The starting design is an antibody Fv modelled against a multidrug transporter from Lachnospiraceae, possibly just one domain of it.

Target: MDIRKQDWKLFREKVPEWQELYMEKLLKQYIALLSDESSYASKRFWKLDEKIKKDKRTPGVQLQLDKSEMEIDTAHLIMDGAITLDDLSDFSKEFQDTVNSLIERFN

Starting design: VH: EVQLVESGGGLVQPGGSLRLSCAASGFTISNTRIHWVRQAPGKGLEWVAKIYPGGGSTYYADSVKGRFTISADTSKNTAYLQMNSLRAEDTAVYYCSRRDDGIHVGGFAYWGQGTLVTVSS VL: DIQMTQSPSSLSASVGDRVTITCRASQDIDDLLAWYQQKPGKAPKLLIYSADTLQSGVPSRFSGSRSGTDFTLTISSLQPEDFATYYCQQLFDGPPWTFGQGTKVEIK

Here is the predicted structure of the unmutated complex.
């Protein structure tokens, strides 16, 4: 199994785990938003609706996995704050370097 | 409701050009990948091209590289397949398709009804 | 490119029969295989993804299985609406995301 094929298998294993942890963080943000009684209930309700709609469109919540784009998707996950570069420690050095270069190019 | 509608097919002479459209509704194409898949009369399915507008990437089958260009206009929620230097073997029904994005490695769950391209003298 | 070889290329069957179609990958593709049904003049319809998981709305008489690089689509009791051409497709490594050549299921 070549190095990129190994990274592809690892990517398919990691993304569901990353998304689960990220969505746990999102749930905490929703609870804090709903618990802020300095804001009217109607404002909290509609702010939550807007936030969920936005979050659903991010790769930390929904992501179609494709070997040809796994480095791009990983860069987006990092830029969105769903994961960090440290989360890539088990991936090949080549994968990590490619993701890092993509983050620099997208900035 | 997710819908894809192809248009722009027709009869064209070898060496000619044709532009196909794939109008999407029920989702935003900037957030997904759009594929073209073709089927020659009486033959099987052949993947042709993919675009990911949000990532700025395009991909092509070897049989069409250099002749076909896939593009998208996100303001019209429409993908396009520009076909140049057409050959008889490009004669096919052309489908646009989208994978199921609720599944990490989902199949091609959404298809248009196809548009026929005939390349003949 | 990953080649997907289906067998048989066609078969004849009666309503109520158990029908089995196979698809072999030229290399390991894990379980990343889909099955499609196509009727004349219609777009393909996704039946199964991930080798054995039914797409929403697909009848339970359809099932998929995997043994290494060999994949099987089974129709447990063929119905009149099941006469069609069936395609497998690998979703492991593209471009291209390669289809099998198809299996036509005809009325006996």

Binder residues are marked heavy or light, all others are the target's, and numbering runs sequentially along each chain. The antibody sits over the target's Q64 to E69 loop. Heavy R33 and heavy K50 face an acidic patch formed by D66, E69 and D73, while the light chain meets W8 and the basic K5, R12 and K67. All structures and outcomes here are computed predictions, unverified by experiment. Each design is made from the best so far, called the baseline.

Q: Heavy R99 rests against Q64, and light D93 forms a salt bridge with K67. Before I order heavy R99H/light D93E, does it hurt binding?

A: Yes, predicted binding suffers, and the baseline stays. No reliable pose emerges, so contacts cannot show which substitution is responsible.

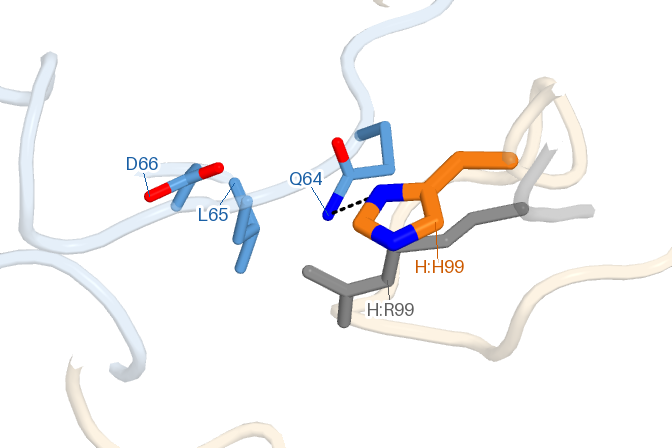
Heavy R99H near target Q64, L65 and D66, with the old side chain gray, the new one orange and target residues blue. Throughout, dashed lines are the polar contacts of just the one model drawn; a bond that most other predictions lack is treated as absent in the text.

Q: Neither heavy T32 nor heavy G54 steadily contacts the target. Does heavy T32S/G54R enhance affinity?

A: Yes, predicted affinity rises, and this becomes the baseline. Heavy S32 remains without steady contact, but heavy R54 lies against H76 and forms a salt bridge with D80. Arginine's reach to that helix plausibly explains the gain, though neither substitution is tested alone.

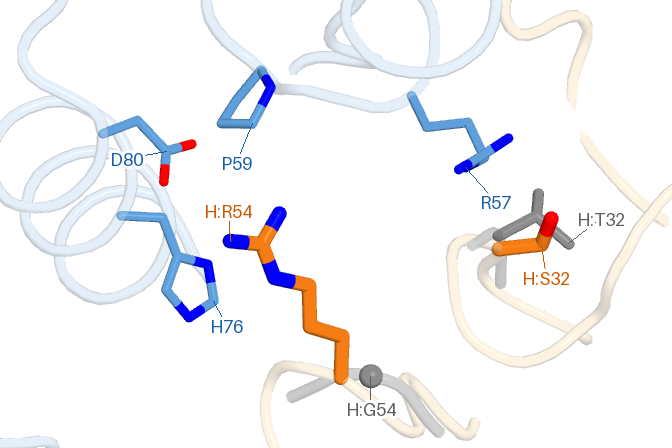
Heavy T32S/G54R with target R57, P59, H76 and D80.

Q: Light L32 packs against R12. Does light L32R leave the target more firmly bound?

A: No, far less firmly in the prediction, with no dependable pose. A positive charge beside R12 probably causes repulsion, and the leucine stays.

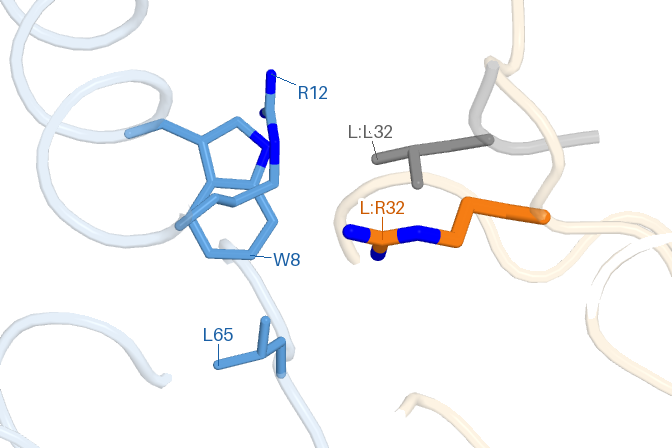
Light L32R with target W8, R12 and L65.

Q: Heavy N31 only grazes R57. How would you rate heavy N31S?

A: Neutral, most likely, for predicted binding. Serine also just brushes R57, so little seems to change, and it is not adopted.

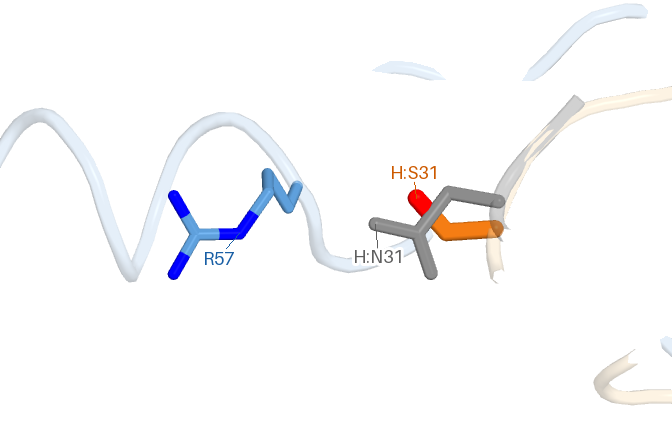
Heavy N31S with target R57.

Q: Heavy S57 hydrogen-bonds to E69. Is heavy S57L a gain, a loss or neutral?

A: Neutral, as computed, so the baseline holds. Leucine trades that bond for packing against E69 and I72. Elsewhere, light D28 pairs with K5 while hydrogen bonds to S68 disappear, so gains and losses may cancel.

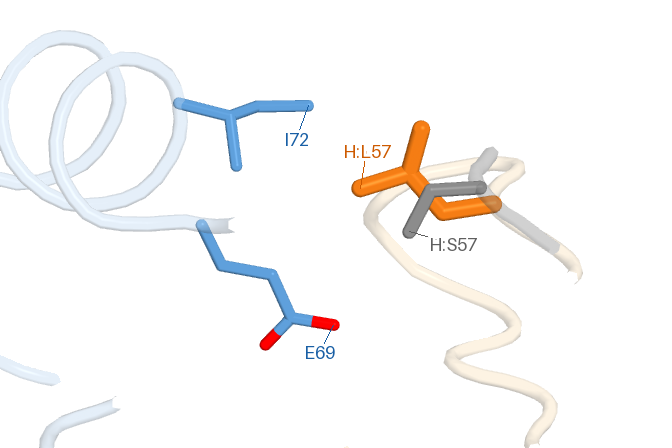
Heavy S57L with target E69 and I72.

Q: Light D93 lies against K67 and pairs with its charge. Before I order light D93G, does it hurt binding?

A: Yes, predicted binding suffers badly, and no reliable pose is found. Glycine removes the charge and may loosen CDR-L3. The aspartate stays.

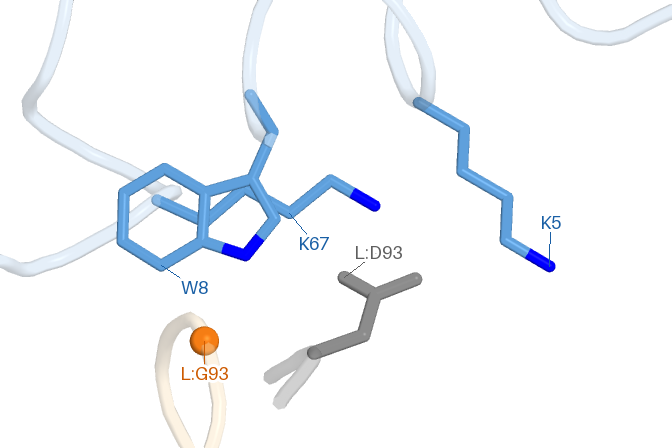
Light D93G with target K5, W8 and K67.

Q: Heavy H104 contacts P16 and L65, hydrogen-bonding to Q19 and, backbone to backbone, L65. Light F92 contacts K5 and W8. Does heavy H104K/light F92Y enhance affinity?

A: Yes, modelled affinity improves, and both carry forward. Heavy K104 only skims L65, while light Y92 keeps the packing and backbone hydrogen bond with W8. Heavy N31 now rests on R57, heavy R33's backbone bonds to Q64, and heavy R99 bonds to L65's backbone. The loops may settle more favorably, but neither substitution can be credited alone.

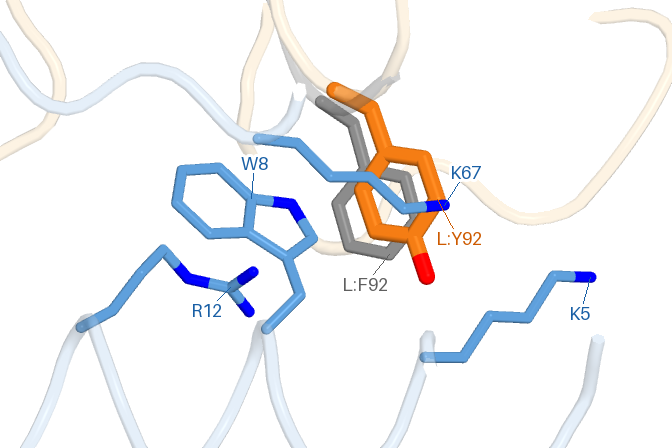
Light F92Y with target K5, W8, R12 and K67.

Q: Heavy N31 contacts R57 and bonds to its backbone, while heavy R54 engages H76 and D80. Does heavy N31Y/R54E hold the target more firmly?

A: No, far less firmly, as modelled, and both are dropped. Heavy Y31 touches R57 without the hydrogen bond, and heavy E54 hardly reaches H76. Turning D80's positive partner into an acid is a likely cause, though tyrosine may contribute.

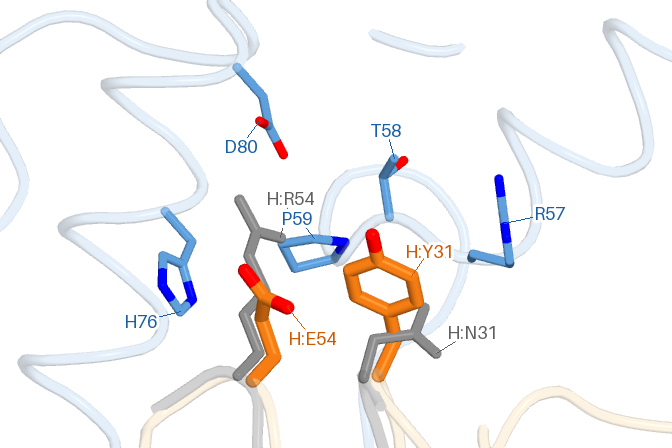
Heavy N31Y/R54E with target R57, P59, H76 and D80.

Q: Heavy R33 forms salt bridges with E69 and D73, and its backbone bonds to Q64. How would you rate heavy R33K?

A: Most likely beneficial, by a large predicted margin, making it the baseline. Lysine gives up the E69 bridge, keeps the other bonds, packs against Q64 and E69, and adds a bond to Q64's backbone. Heavy Y52 gains a hydrogen bond to D73. The slimmer side chain may let its neighbors fit better.

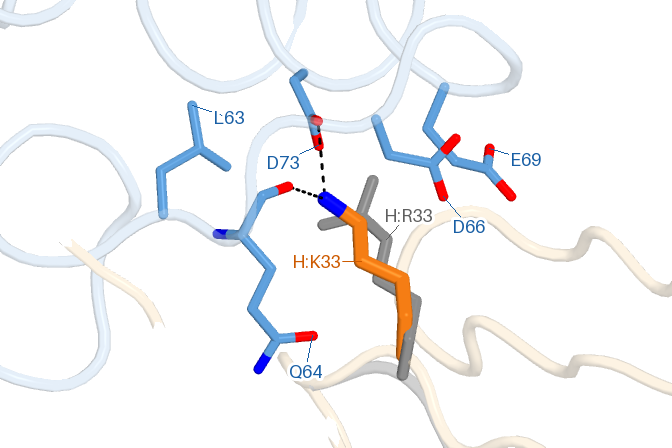
Heavy R33K with target Q64, D66, E69 and D73.

Q: Heavy K50 forms salt bridges with D66 and E69 and bonds to S68, while heavy Y59 covers S68 and E69. Is heavy K50Y/Y59H a gain, a loss or neutral?

A: A predicted loss, so neither is kept. Heavy Y50 hydrogen-bonds to S68 and E69, and heavy H59 to E69. These bonds probably replace the charge pairing and ring packing poorly, even though heavy K33 picks up D66.

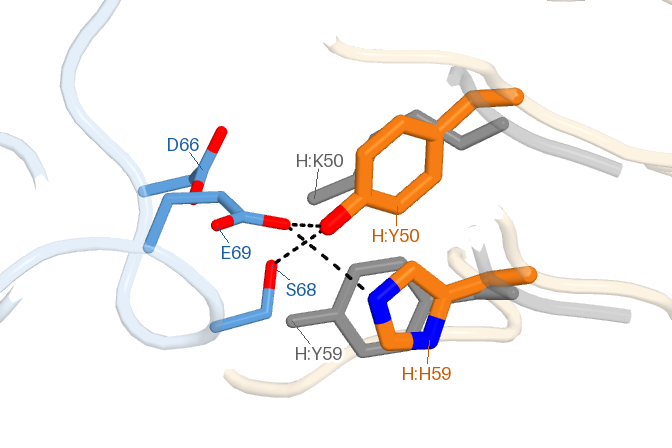
Heavy K50Y/Y59H with target D66, S68 and E69.

Q: Heavy S57 bonds to E69, and light W97 leans on S68. Before I order heavy S57L/light W97P, does it hurt binding?

A: Yes, expected binding weakens, and the baseline stands. Leucine again meets E69 and I72, but proline makes no lasting contact. Since heavy S57L is neutral on an earlier baseline, replacing the tryptophan is the likelier cause.

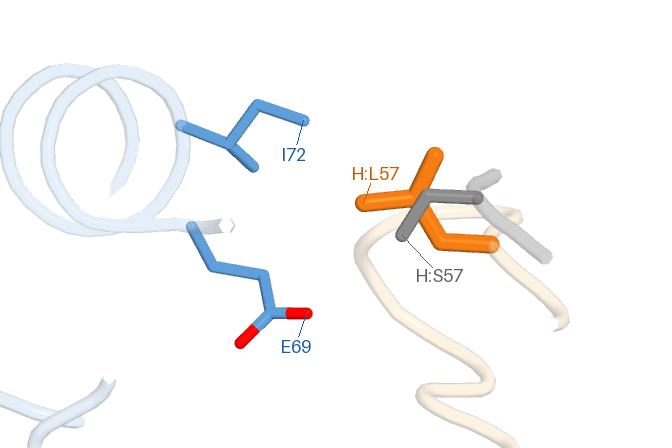
Heavy S57L with target E69 and I72.

Q: Heavy K33 engages Q64, E69 and D73, and heavy D101 lies along Q62, L63 and Q64. Does heavy K33S/D101S enhance affinity?

A: No, predicted affinity is comparable, and neither is adopted. Heavy S33 keeps its backbone bond to Q64, and heavy S101 touches L63. Heavy R54 switches from D80 to D73, perhaps covering for the missing lysine.

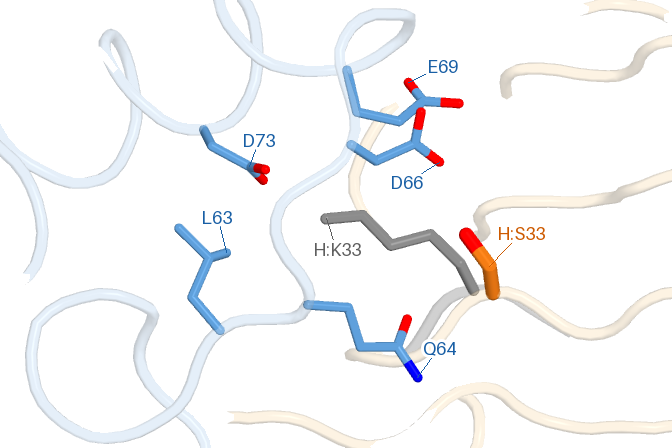
Heavy K33S with target Q64, D66, E69 and D73.

Q: Heavy N31 bonds to R57's backbone, and heavy K50 engages D66, S68 and E69. Does heavy N31K/K50M bind more firmly?

A: No, much less firmly in the prediction, so it is set aside. Heavy K31 merely packs against R57, and heavy M50 against E69. Losing charge at the acidic loop probably hurts, as with heavy K50Y, and lysine beside R57 may add repulsion.

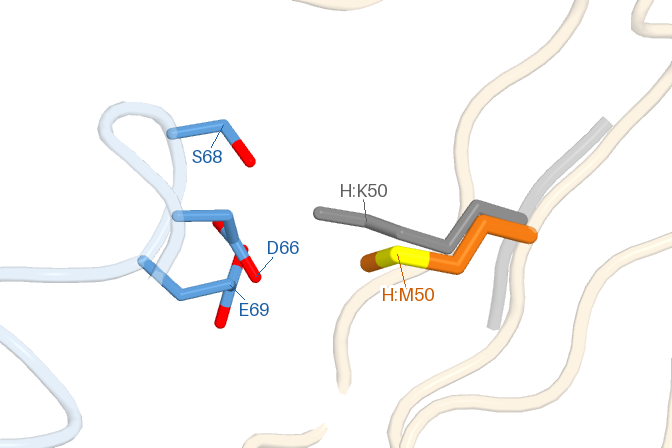
Heavy K50M with target D66, S68 and E69.

Q: Heavy Y52 packs against E69, I72 and H76 and hydrogen-bonds to D73 and H76. Heavy G102 grazes L63 and L65. How would you rate heavy Y52H/G102V?

A: Most likely very harmful to predicted binding, so both are discarded. Heavy H52 engages only E69, and heavy V102 scarcely meets L63. The smaller ring apparently cannot reach the helix, and valine may also strain CDR-H3.

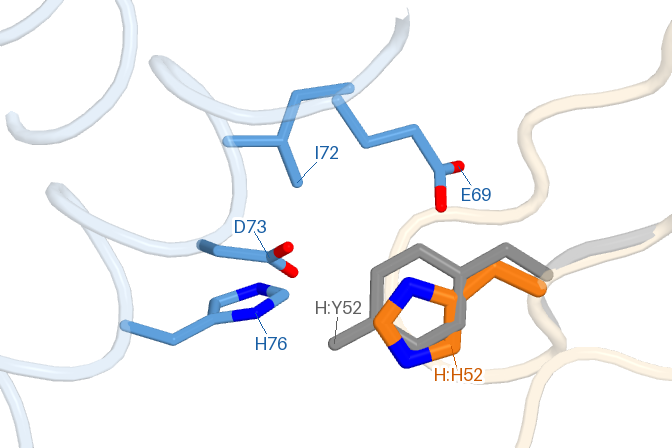
Heavy Y52H with target E69, I72, D73 and H76.

Q: Heavy G55 skims I72, H76 and F106, and heavy S57 bonds to E69. Is heavy G55T/S57I a gain, a loss or neutral?

A: A large computed loss, leaving the baseline unchanged. Heavy T55 brushes I72 and H76, while heavy I57 loses the E69 bond and grazes I72. With leucine tolerated earlier at heavy 57, the trouble may be glycine's removal or branching close to the backbone.

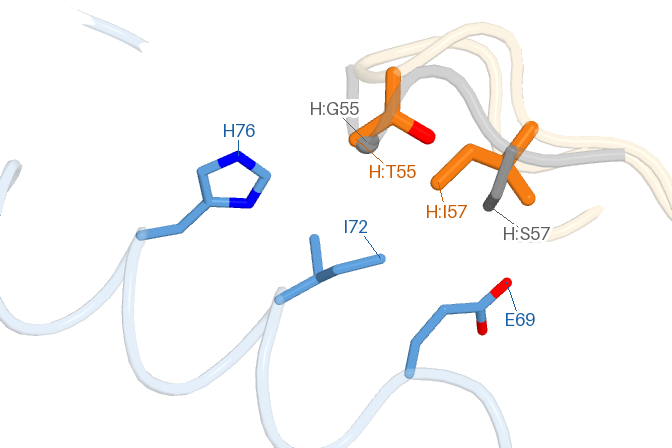
Heavy G55T/S57I with target E69, I72 and H76.

Q: Light D28 hardly touches K5. Before I order light D28S, does it hurt binding?

A: No, it is predicted to be essentially neutral, and is not kept. Serine has no steady contact, suggesting this edge position contributes little.

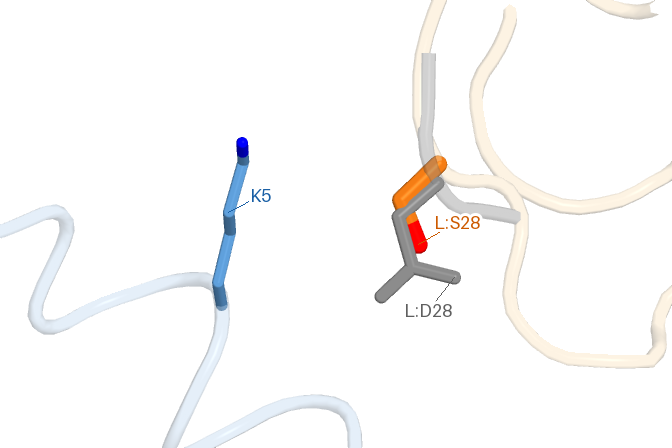
Light D28S with target K5.

Q: Heavy K33 contacts Q64, E69 and D73, and light D30 forms a salt bridge with R12. Does heavy K33G/light D30N enhance affinity?

A: No, modelled affinity is greatly diminished, with no trustworthy pose, and the baseline stays. Since serine can be tolerated at heavy 33, glycine's flexibility or the lost charge opposite R12 may be responsible.

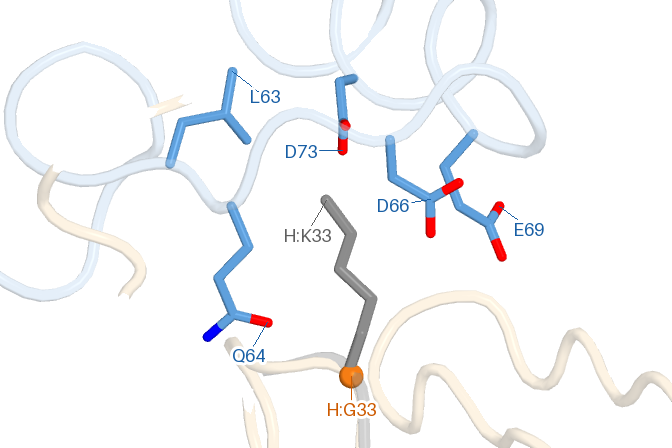
Heavy K33G laid onto the baseline's pose, with target Q64, D66, E69 and D73.

The best design carries heavy T32S/R33K/G54R/H104K and light F92Y. It has a confidently modelled interface and is predicted to bind far better than the start.

Final design: VH: EVQLVESGGGLVQPGGSLRLSCAASGFTISNSKIHWVRQAPGKGLEWVAKIYPRGGSTYYADSVKGRFTISADTSKNTAYLQMNSLRAEDTAVYYCSRRDDGIKVGGFAYWGQGTLVTVSS VL: DIQMTQSPSSLSASVGDRVTITCRASQDIDDLLAWYQQKPGKAPKLLIYSADTLQSGVPSRFSGSRSGTDFTLTISSLQPEDFATYYCQQLYDGPPWTFGQGTKVEIK

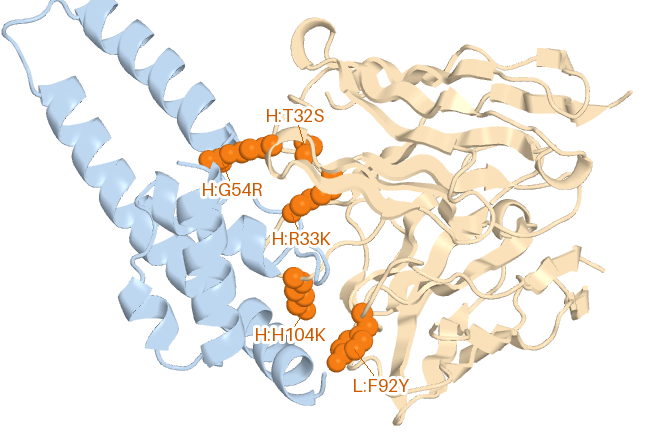
The final complex, with the target pale blue, the binder pale orange and side chains that differ from the start as orange spheres.

The predictions favor a binder whose charges mirror the target's. On the acidic side, that means lysine at heavy 50 for D66 and E69, and arginine at heavy 54 for H76 and D80. Heavy 33 does much better with lysine than arginine, although serine is comparable alongside heavy D101S. On the basic side, aspartates at light 30 and light 93 meet R12 and K67.

Around these charges, the predictions favor tyrosine at heavy 52 against the helix, large aromatics at heavy 59 and light 97 over S68, and light L32 and light Y92 against W8. They disfavor a positive charge at light 32 and glycine at light 93. Less certainly, because the evidence comes from paired substitutions, they argue against neutralizing heavy 50, making heavy 54 acidic, shrinking the aromatics or replacing the glycines at heavy 55 and heavy 102.